# Tuning a nanobody against a HicA family toxin

The binder covers a surface where the edge of a β-sheet lies beside a helix, with hydrophobic side chains between them and polar or charged ones around the rim. The target is a type II toxin-antitoxin system HicA family toxin from Bacteria candidate phyla.

Target sequence: MPKLNPVSRKELMRKLKAFGFAGPFSGGNHPYFENNSERIFIPNPHGRDIGIPILKQMLKQLRISRDRFLKL

Starting nanobody: QVQLVETGGGLVQTGGSLRLSCKASGRTFNIIYMGWFRQAPGKERDFVAKINTKGDSTTYADSVKGRFTISRDNASNMVYLLMNNLKPEDTAVYYCAAETEFKFGGIVIMKHEYWGQGTQVTVSS

The predicted pose of the binder on its target:
């Protein structure tokens, strides 16, 4: 099984669109993506990479499997 | 898990009033907003009102402004919708809803994942 690696915020945003989130939208202070049941805010898209612990928690909350995330 | 239970629906004449109640129970610590939606037969579920956890920010659909008041009692995890000057077009099933928020590593996820079973409000002429 391939392992999770840190991802750039830009790469995360690309994958969110591939998972069917619409965005980015302007939400006042922060850009966000949304689908029918969830809205995700990713401030400062040029910030540091998203590390593995944060990525694991994000995938858990969005109910996206590791394999699906890596595939797209 | 969060459970939401609505009460207070019923039959009322035009111009009348009702107070809906919603009790939240379970793991409520991630709730940032609670509110009310309504669904008339054959229509989509429409937003009515919401209130934040602190109780100092409220939002209303235009169709109910000035007639409906949302409030909360944090000690009892209760949210209320006082509906005054009711009209036949207010007839619907009213649903309590909760938004949850998860913050981690500068990322915020908001979910609309908890709904009550609904309470019928019928406004007759």
């Amino acid at each position: 099984m391939p392992k999770l690696n840190p991802v750039s915020r830009k790469e995360l945003m690309r994958k969110l669109k591939a998972f069917g989130f619409a965005g980015p939208f302007s939400g006042g202070n922060h850009p966000y993506f949304e689908n029918n049941s969830e809205r995700i805010f990713i401030p400062n898209p040029h910030g540091r990479d998203i590390g593995i612990p944060i990525l694991k928690q994000m995938l858990k909350q969005l109910r996206i499997s590791r394999d699906r995330f890596l595939k797209l | 898990q969060v459970q939401l239970v609505e009460t207070g629906g019923g039959l009322v004449q035009t111009g009348g009033s009702l107070r809906l109640s919603c009790k939240a129970s379970g793991r409520t610590f991630n709730i940032i907003y609670m509110g009310w939606f309504r669904q008339a037969p054959g229509k989509e579920r429409d937003f009515v009102a919401k209130i934040n956890t602190k109780g100092d920010s409220t939002t209303y659909a235009d169709s109910v402004k000035g007639r409906f008041t949302i409030s909360r009692d944090n000690a009892s995890n209760m949210v209320y919708l006082l509906m005054n000057n009711l009209k036949p077009e207010d007839t619907a099933v009213y649903y309590c809803a909760a938004e949850t928020e998860f913050k981690f590593g500068g990322i915020v996820i908001m979910k609309h994942e908890y709904w009550g079973q609904g309470t019928q409000v019928t406004v007759s002429s």

All structures and changes in binding described here are computed, not measured. Numbering is sequential along each chain and follows no antibody scheme. Each variant is built from and compared with the parent, the best design so far.

The starting nanobody engages through CDR3, whose backbone pairs with the target's Ser37, Arg39 and Phe41 while its side chains reach toward the helix.

## 1. F102R

What does F102R, in CDR3, do to predicted binding?

Result: It is much stronger, and this variant becomes the parent. The binder's Phe102 rests against the target's Gln61, whereas arginine only grazes it. A polar side chain may suit this rim position better, but the contacts do not explain the gain.

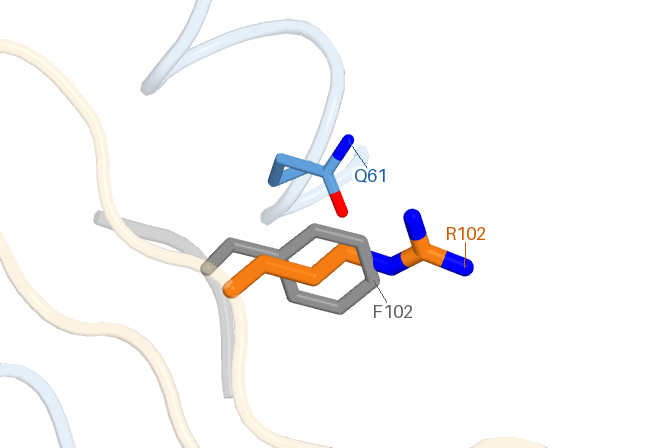
F102R beside target Gln61, with the old side chain gray, the new one orange and target residues blue. Dashes in these pictures mark polar contacts in a single prediction; the text goes by what most predictions agree on, which may be fewer bonds.

## 2. R102T, F104W and V108L

How does the parent fare with R102T, F104W and V108L in CDR3?

Result: The variant is predicted to bind far worse. Thr102, like arginine, skims the target's Gln61. Trp104 stays on the helix, hydrogen-bonding to Gln57 but losing Gln61. Leu108 gives up valine's backbone pairing with target Phe41 and meets Leu12 and Ile54. The binder moves, and its Ile109 pairs with Phe41 instead. This slipped register may be the cost, though no single substitution can be blamed.

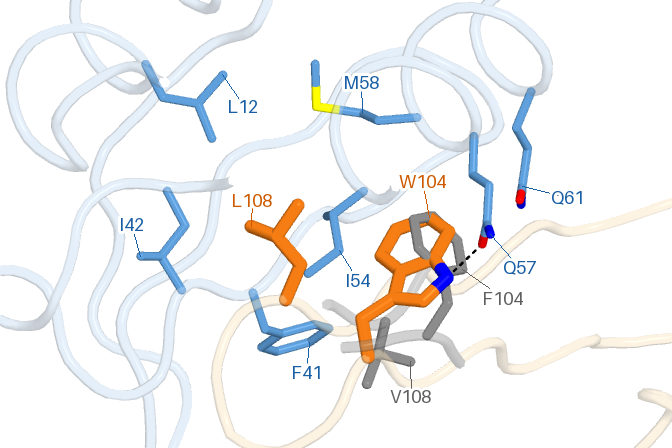
F104W and V108L with target Leu12, Phe41, Ile54, Gln57, Met58 and Gln61.

## 3. G105I, G106M and H112L

Are the CDR3 substitutions G105I, G106M and H112L expected to help or hurt?

Result: They are expected to hurt badly. In the parent, both glycines brush the target's Pro43, and His112 pairs with the backbone of target Ser37. The variant cannot be placed reliably, so its contacts are unknown. Replacing both glycines could restrict the loop's turn, but that is conjecture.

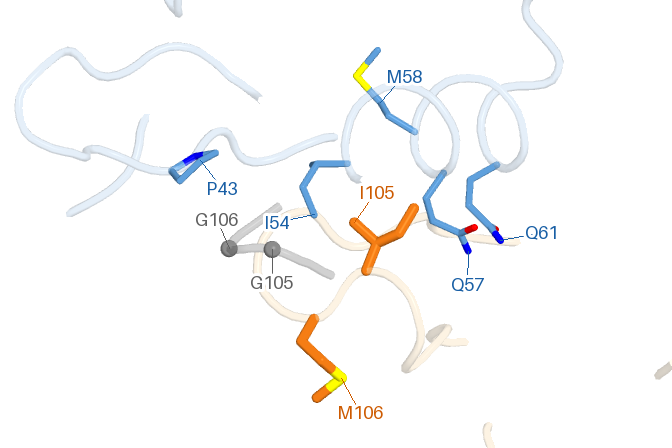
G105I and G106M laid onto the parent's pose, near target Pro43, Ile54, Gln57, Met58 and Gln61.

## 4. G106N

What follows from G106N in CDR3?

Result: Predicted binding is stronger, and the substitution is carried forward. Glycine hardly reaches the target's Phe41 and Pro43, while asparagine lies against Pro43 and hydrogen-bonds to Arg9. Its amide is a natural partner for arginine, which plausibly explains the gain. Nearby contacts also rearrange, with the binder's Ile107 trading target Ile40 for Ile42.

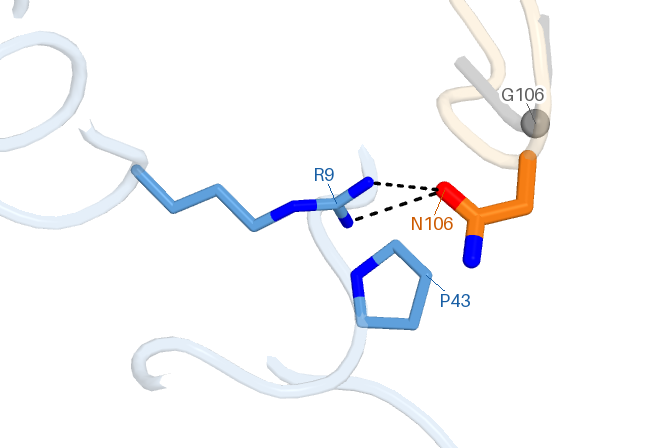
G106N with target Arg9 and Pro43.

## 5. I109T

How does I109T, in CDR3, compare with the parent?

Result: By the model, it is far less likely to bind. The binder's Ile109 nestles among the target's Ile40, Met58, Gln61 and Leu62. Threonine, smaller and polar, leaves this largely hydrophobic pocket and pairs with Phe41. The binder repositions, and its Asn106 loses target Arg9 and Pro43, suggesting that isoleucine anchors the loop.

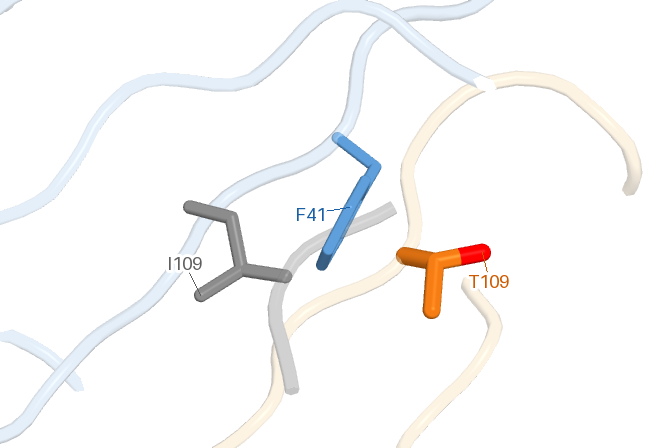
I109T near target Phe41, with the parent laid onto the new pose.

## 6. N106W

What happens with N106W in CDR3?

Result: The variant is predicted to bind worse. Tryptophan spreads across the target's Arg9, Ile42, Gly47 and Ile50 and hydrogen-bonds to the Arg48 backbone, but loses asparagine's bond to Arg9. The binder's Ile107, Val108 and Ile109 also lose some packing, so the large ring may disturb its neighbours.

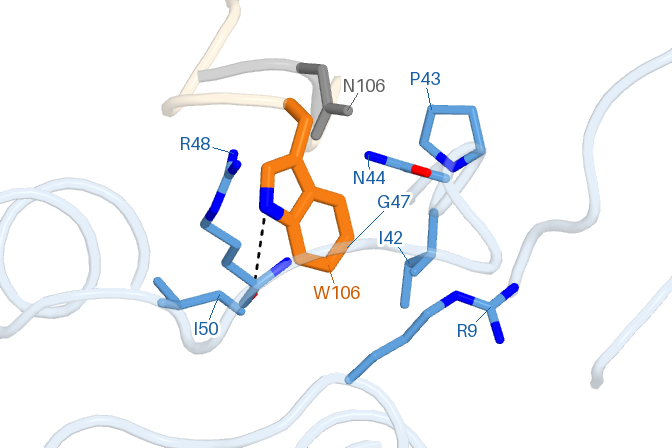
N106W with target Arg9, Ile42, Pro43, Gly47, Arg48 and Ile50.

## 7. K103R, M110L and H112F

What do K103R, M110L and H112F do together in CDR3?

Result: They are expected to help, and all three pass into the new parent. Position 103 has no lasting target contact either way. Leu110 keeps methionine's backbone bond to target Arg39 and its contact with Phe41, and adds packing against Arg39. Phe112 keeps the pairing with target Ser37 and now leans on it, though histidine's additional hydrogen bond goes.

The binder's framework Arg45 also gains a bond to target Asn36, and its Lys50 comes near target Arg39. Closer packing along the strand may account for the gain, but the credit belongs to the set.

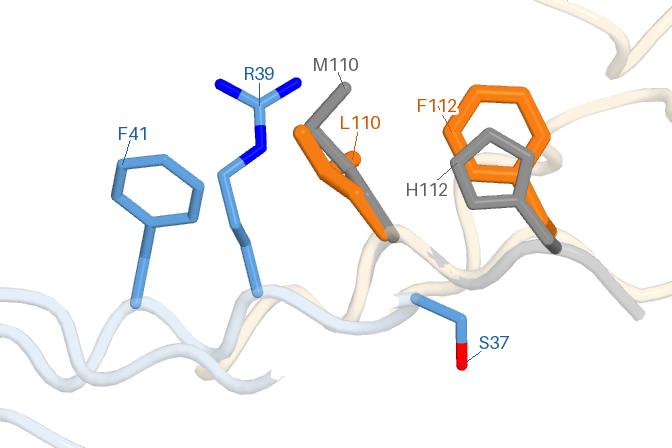
M110L and H112F with target Ser37, Arg39 and Phe41.

## 8. F104Q

How does F104Q, in CDR3, affect the prediction?

Result: Predicted binding is much weaker. The binder's Phe104 lies across the target's Gln57, Met58 and Gln61. Glutamine retains both glutamines but loses Met58, as does the binder's Ile107. A polar amide probably covers this hydrophobic part of the helix poorly.

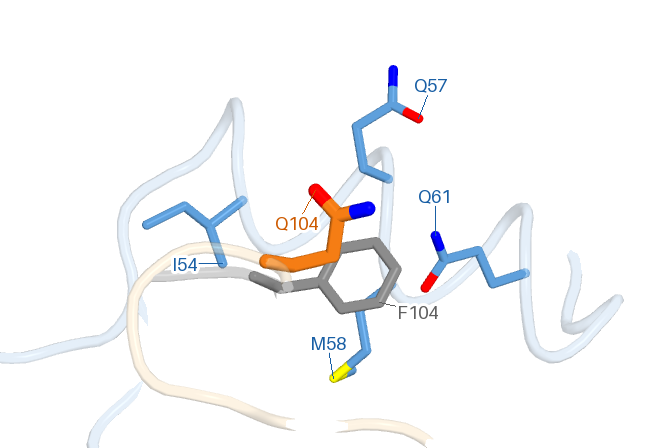
F104Q with target Ile54, Gln57, Met58 and Gln61.

## 9. E99Y, N106I and L110E

Where do E99Y, N106I and L110E, all in CDR3, leave the design?

Result: It is less likely to bind, by the model. Tyr99 forfeits glutamate's salt bridge to the target's Arg39. Ile106 touches target Arg9, Pro43 and Ile50 but cannot make asparagine's hydrogen bond. Glu110 keeps the backbone pairing with Arg39, yet loses leucine's packing there and forms no replacement salt bridge. Any of these losses could contribute.

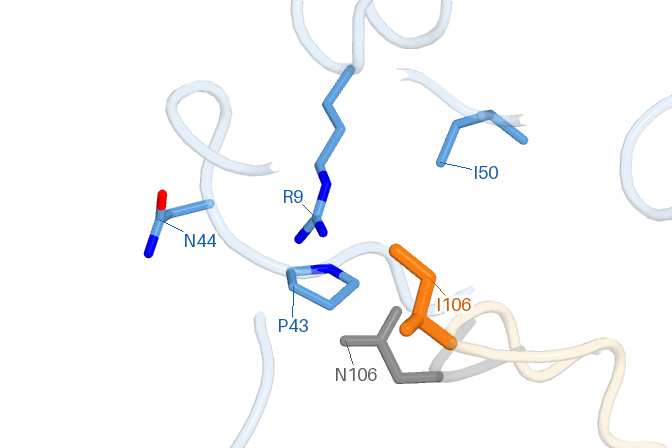
N106I with target Arg9, Pro43, Asn44 and Ile50.

## 10. T28D, T53R and V108I

What comes of T28D in CDR1, T53R in CDR2 and V108I in CDR3?

Result: Predicted binding is about the same, and the parent stays. Binder positions 28 and 53 make no persistent contact before or after. Ile108 reproduces valine's backbone bond and packing with the target's Phe41.

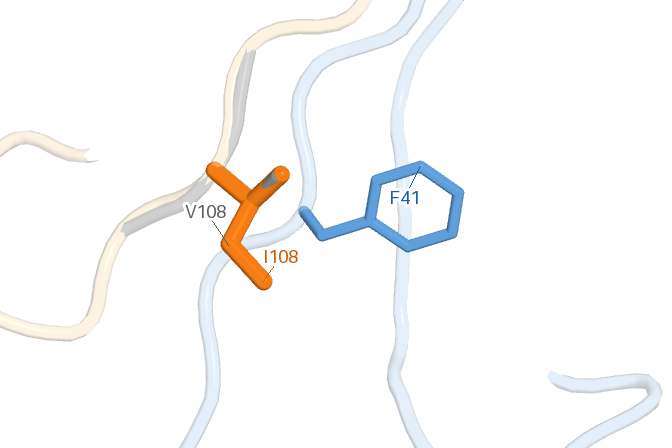
V108I against target Phe41.

## 11. N106F, I107M and E113T

How does CDR3 respond to N106F, I107M and E113T?

Result: The combination is expected to hurt greatly. Phe106 meets the target's Pro43, Ile50 and Ile54 but lacks the Arg9 hydrogen bond. Met107 keeps target Met58 while exchanging Ile42 and Ile50 for Ile40 and Ile54. Thr113 drops glutamate's bond to target Gln61. The new hydrophobic contacts apparently do not repay the losses, whose separate costs are unknown.

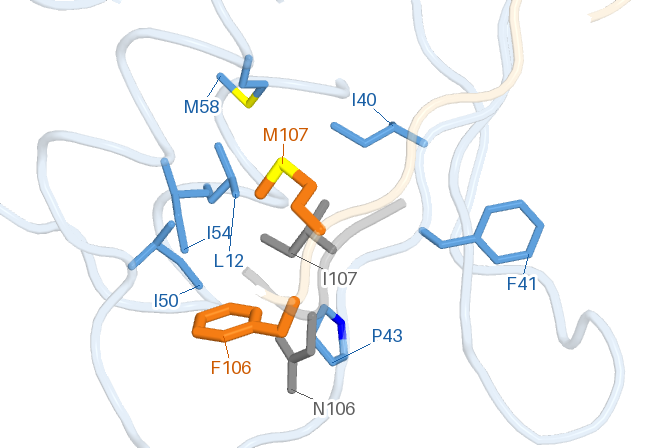
I107M and N106F with target Ile40, Pro43, Ile50, Ile54 and Met58.

## 12. K111H

What is the effect of K111H in CDR3?

Result: The variant is predicted to bind much worse. The binder's Lys111 forms a salt bridge with the target's Glu38 and hydrogen-bonds to the Gln61 backbone, despite the like charge of Arg63 nearby. Histidine bonds to Glu38 and the Ser37 backbone, but loses both the salt bridge and Gln61. Shorter and mostly uncharged, it seems unable to link strand and helix.

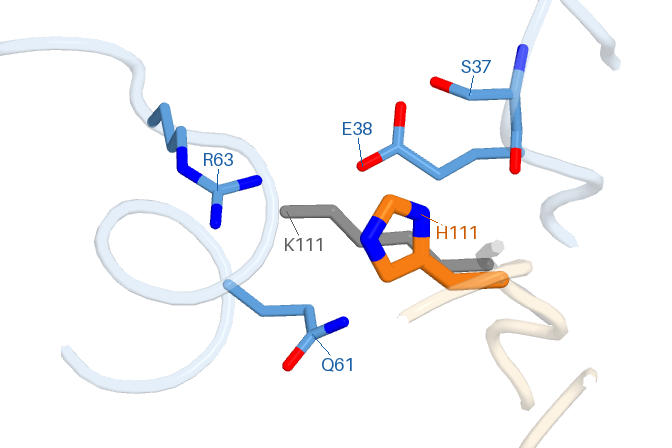
K111H with target Ser37, Glu38, Gln61 and Arg63.

## 13. L110N, K111R and F112I

How do L110N, K111R and F112I in CDR3 compare with the parent?

Result: Predicted binding is weaker. Asn110 and Ile112 preserve their backbone bonds but lose packing against the target's Arg39, Phe41 and Ser37. Arg111 still reaches the target's Gln61 backbone, but lies against Arg63 and makes no salt bridge to Glu38. The binder's Glu99 also loses its bridge to Arg39. Backbone pairing alone seems insufficient, though the individual effects cannot be separated.

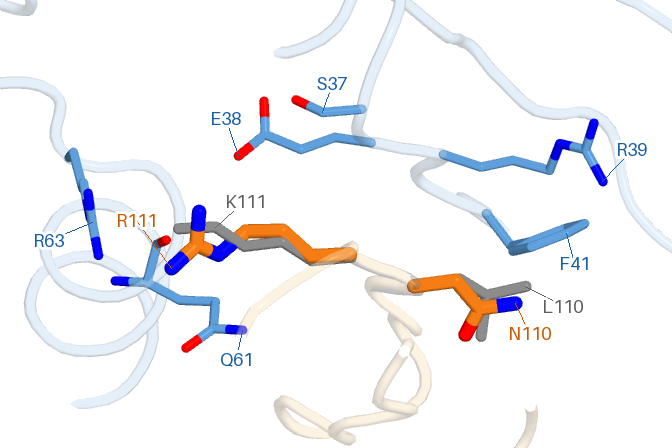
K111R and L110N with target Ser37, Glu38, Arg39, Phe41, Gln61 and Arg63.

## 14. V108I

What does V108I in CDR3 do alone?

Result: The model sees essentially no change in binding, so valine stays. Both residues pair with and rest against the target's Phe41. Both are β-branched and suit a strand, which may make them interchangeable here.

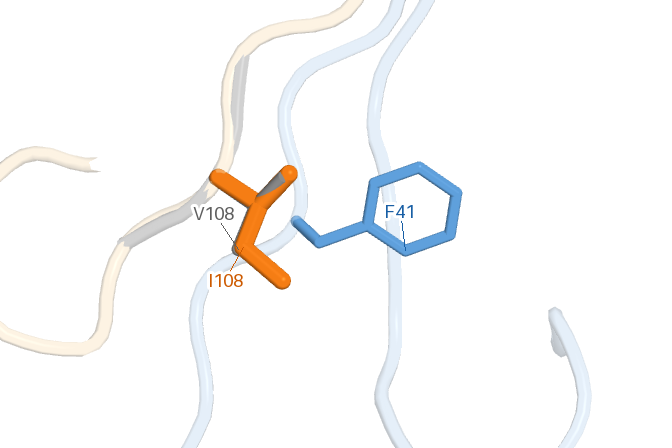
V108I beside target Phe41.

## 15. S57T

What is predicted for S57T in CDR2?

Result: The variant is about as likely to bind as the parent, which is retained. Neither serine nor threonine at this binder position holds a contact with the target, consistent with the added methyl group mattering little.

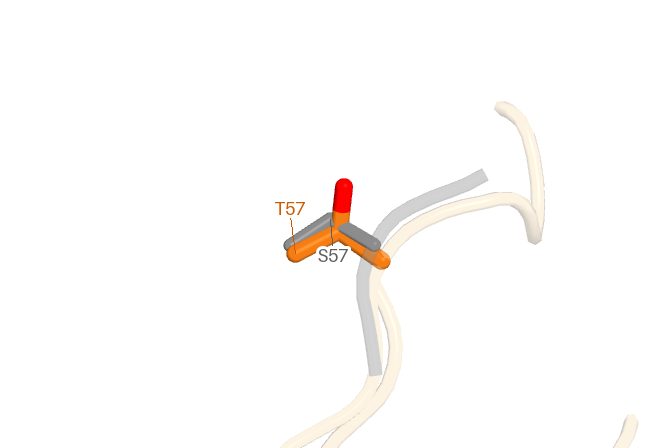
S57T, with no target residue close enough to draw.

## 16. K50D

How does the design fare with K50D in CDR2?

Result: It is predicted to bind worse. The binder's Lys50 sits near the target's Arg39, a like charge. Aspartate removes that apparent repulsion but gains no stable contact. The interface contacts do not explain the loss.

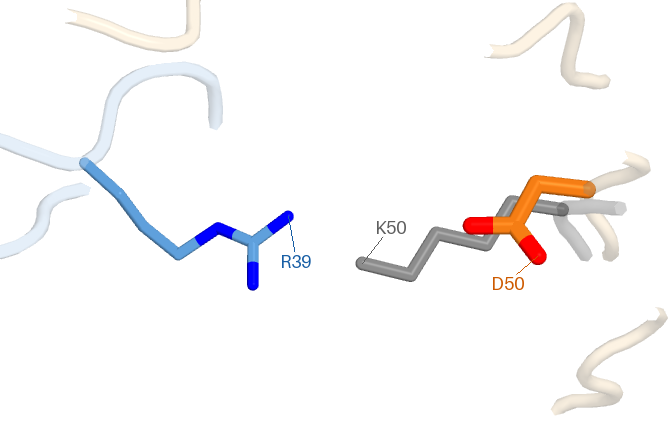
K50D near target Arg39.

## The best design

Variant 7 is the best overall. It carries F102R, K103R, G106N, M110L and H112F, has a confidently modelled interface and is predicted to bind far better than the starting nanobody.

Final sequence: QVQLVETGGGLVQTGGSLRLSCKASGRTFNIIYMGWFRQAPGKERDFVAKINTKGDSTTYADSVKGRFTISRDNASNMVYLLMNNLKPEDTAVYYCAAETERRFGNIVILKFEYWGQGTQVTVSS

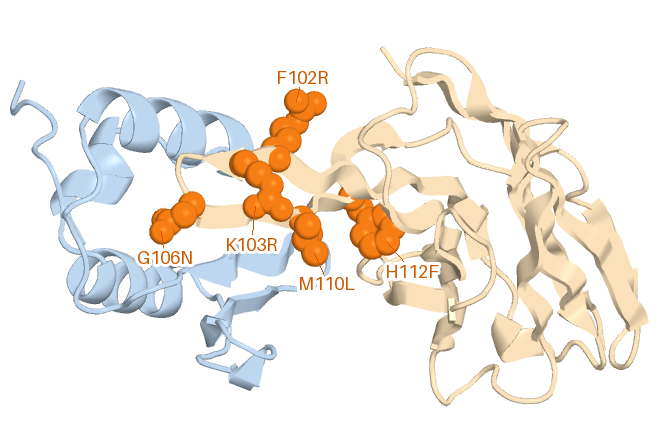
The final complex, with the target pale blue, the binder pale orange and side chains that differ from the start as orange spheres.

## What this target wants

The predictions favor a CDR3 whose positions 108, 110 and 112 pair with the backbone of the target's Phe41, Arg39 and Ser37. Valine or isoleucine serves at 108, and leucine at 110 and phenylalanine at 112 are favored as part of a set. Hydrophobic binder side chains carry the centre: Phe104 on the helix, Ile107 against target Ile42, Ile50 and Met58, and Ile109 in the pocket by Ile40 and Leu62.

At the rim, the predictions favor binder Asn106 for target Arg9, Lys111 for Glu38 and the Gln61 backbone, and arginine over phenylalanine at 102. Binder Glu99 and Glu113 pair with target Arg39 and Gln61, though neither is tested alone.

The predictions argue against polar replacements at 104 or 109, bulky hydrophobic residues at 106, histidine at 111 and changes that shift the strand register. They also disfavor aspartate at binder position 50, even though it removes a like charge.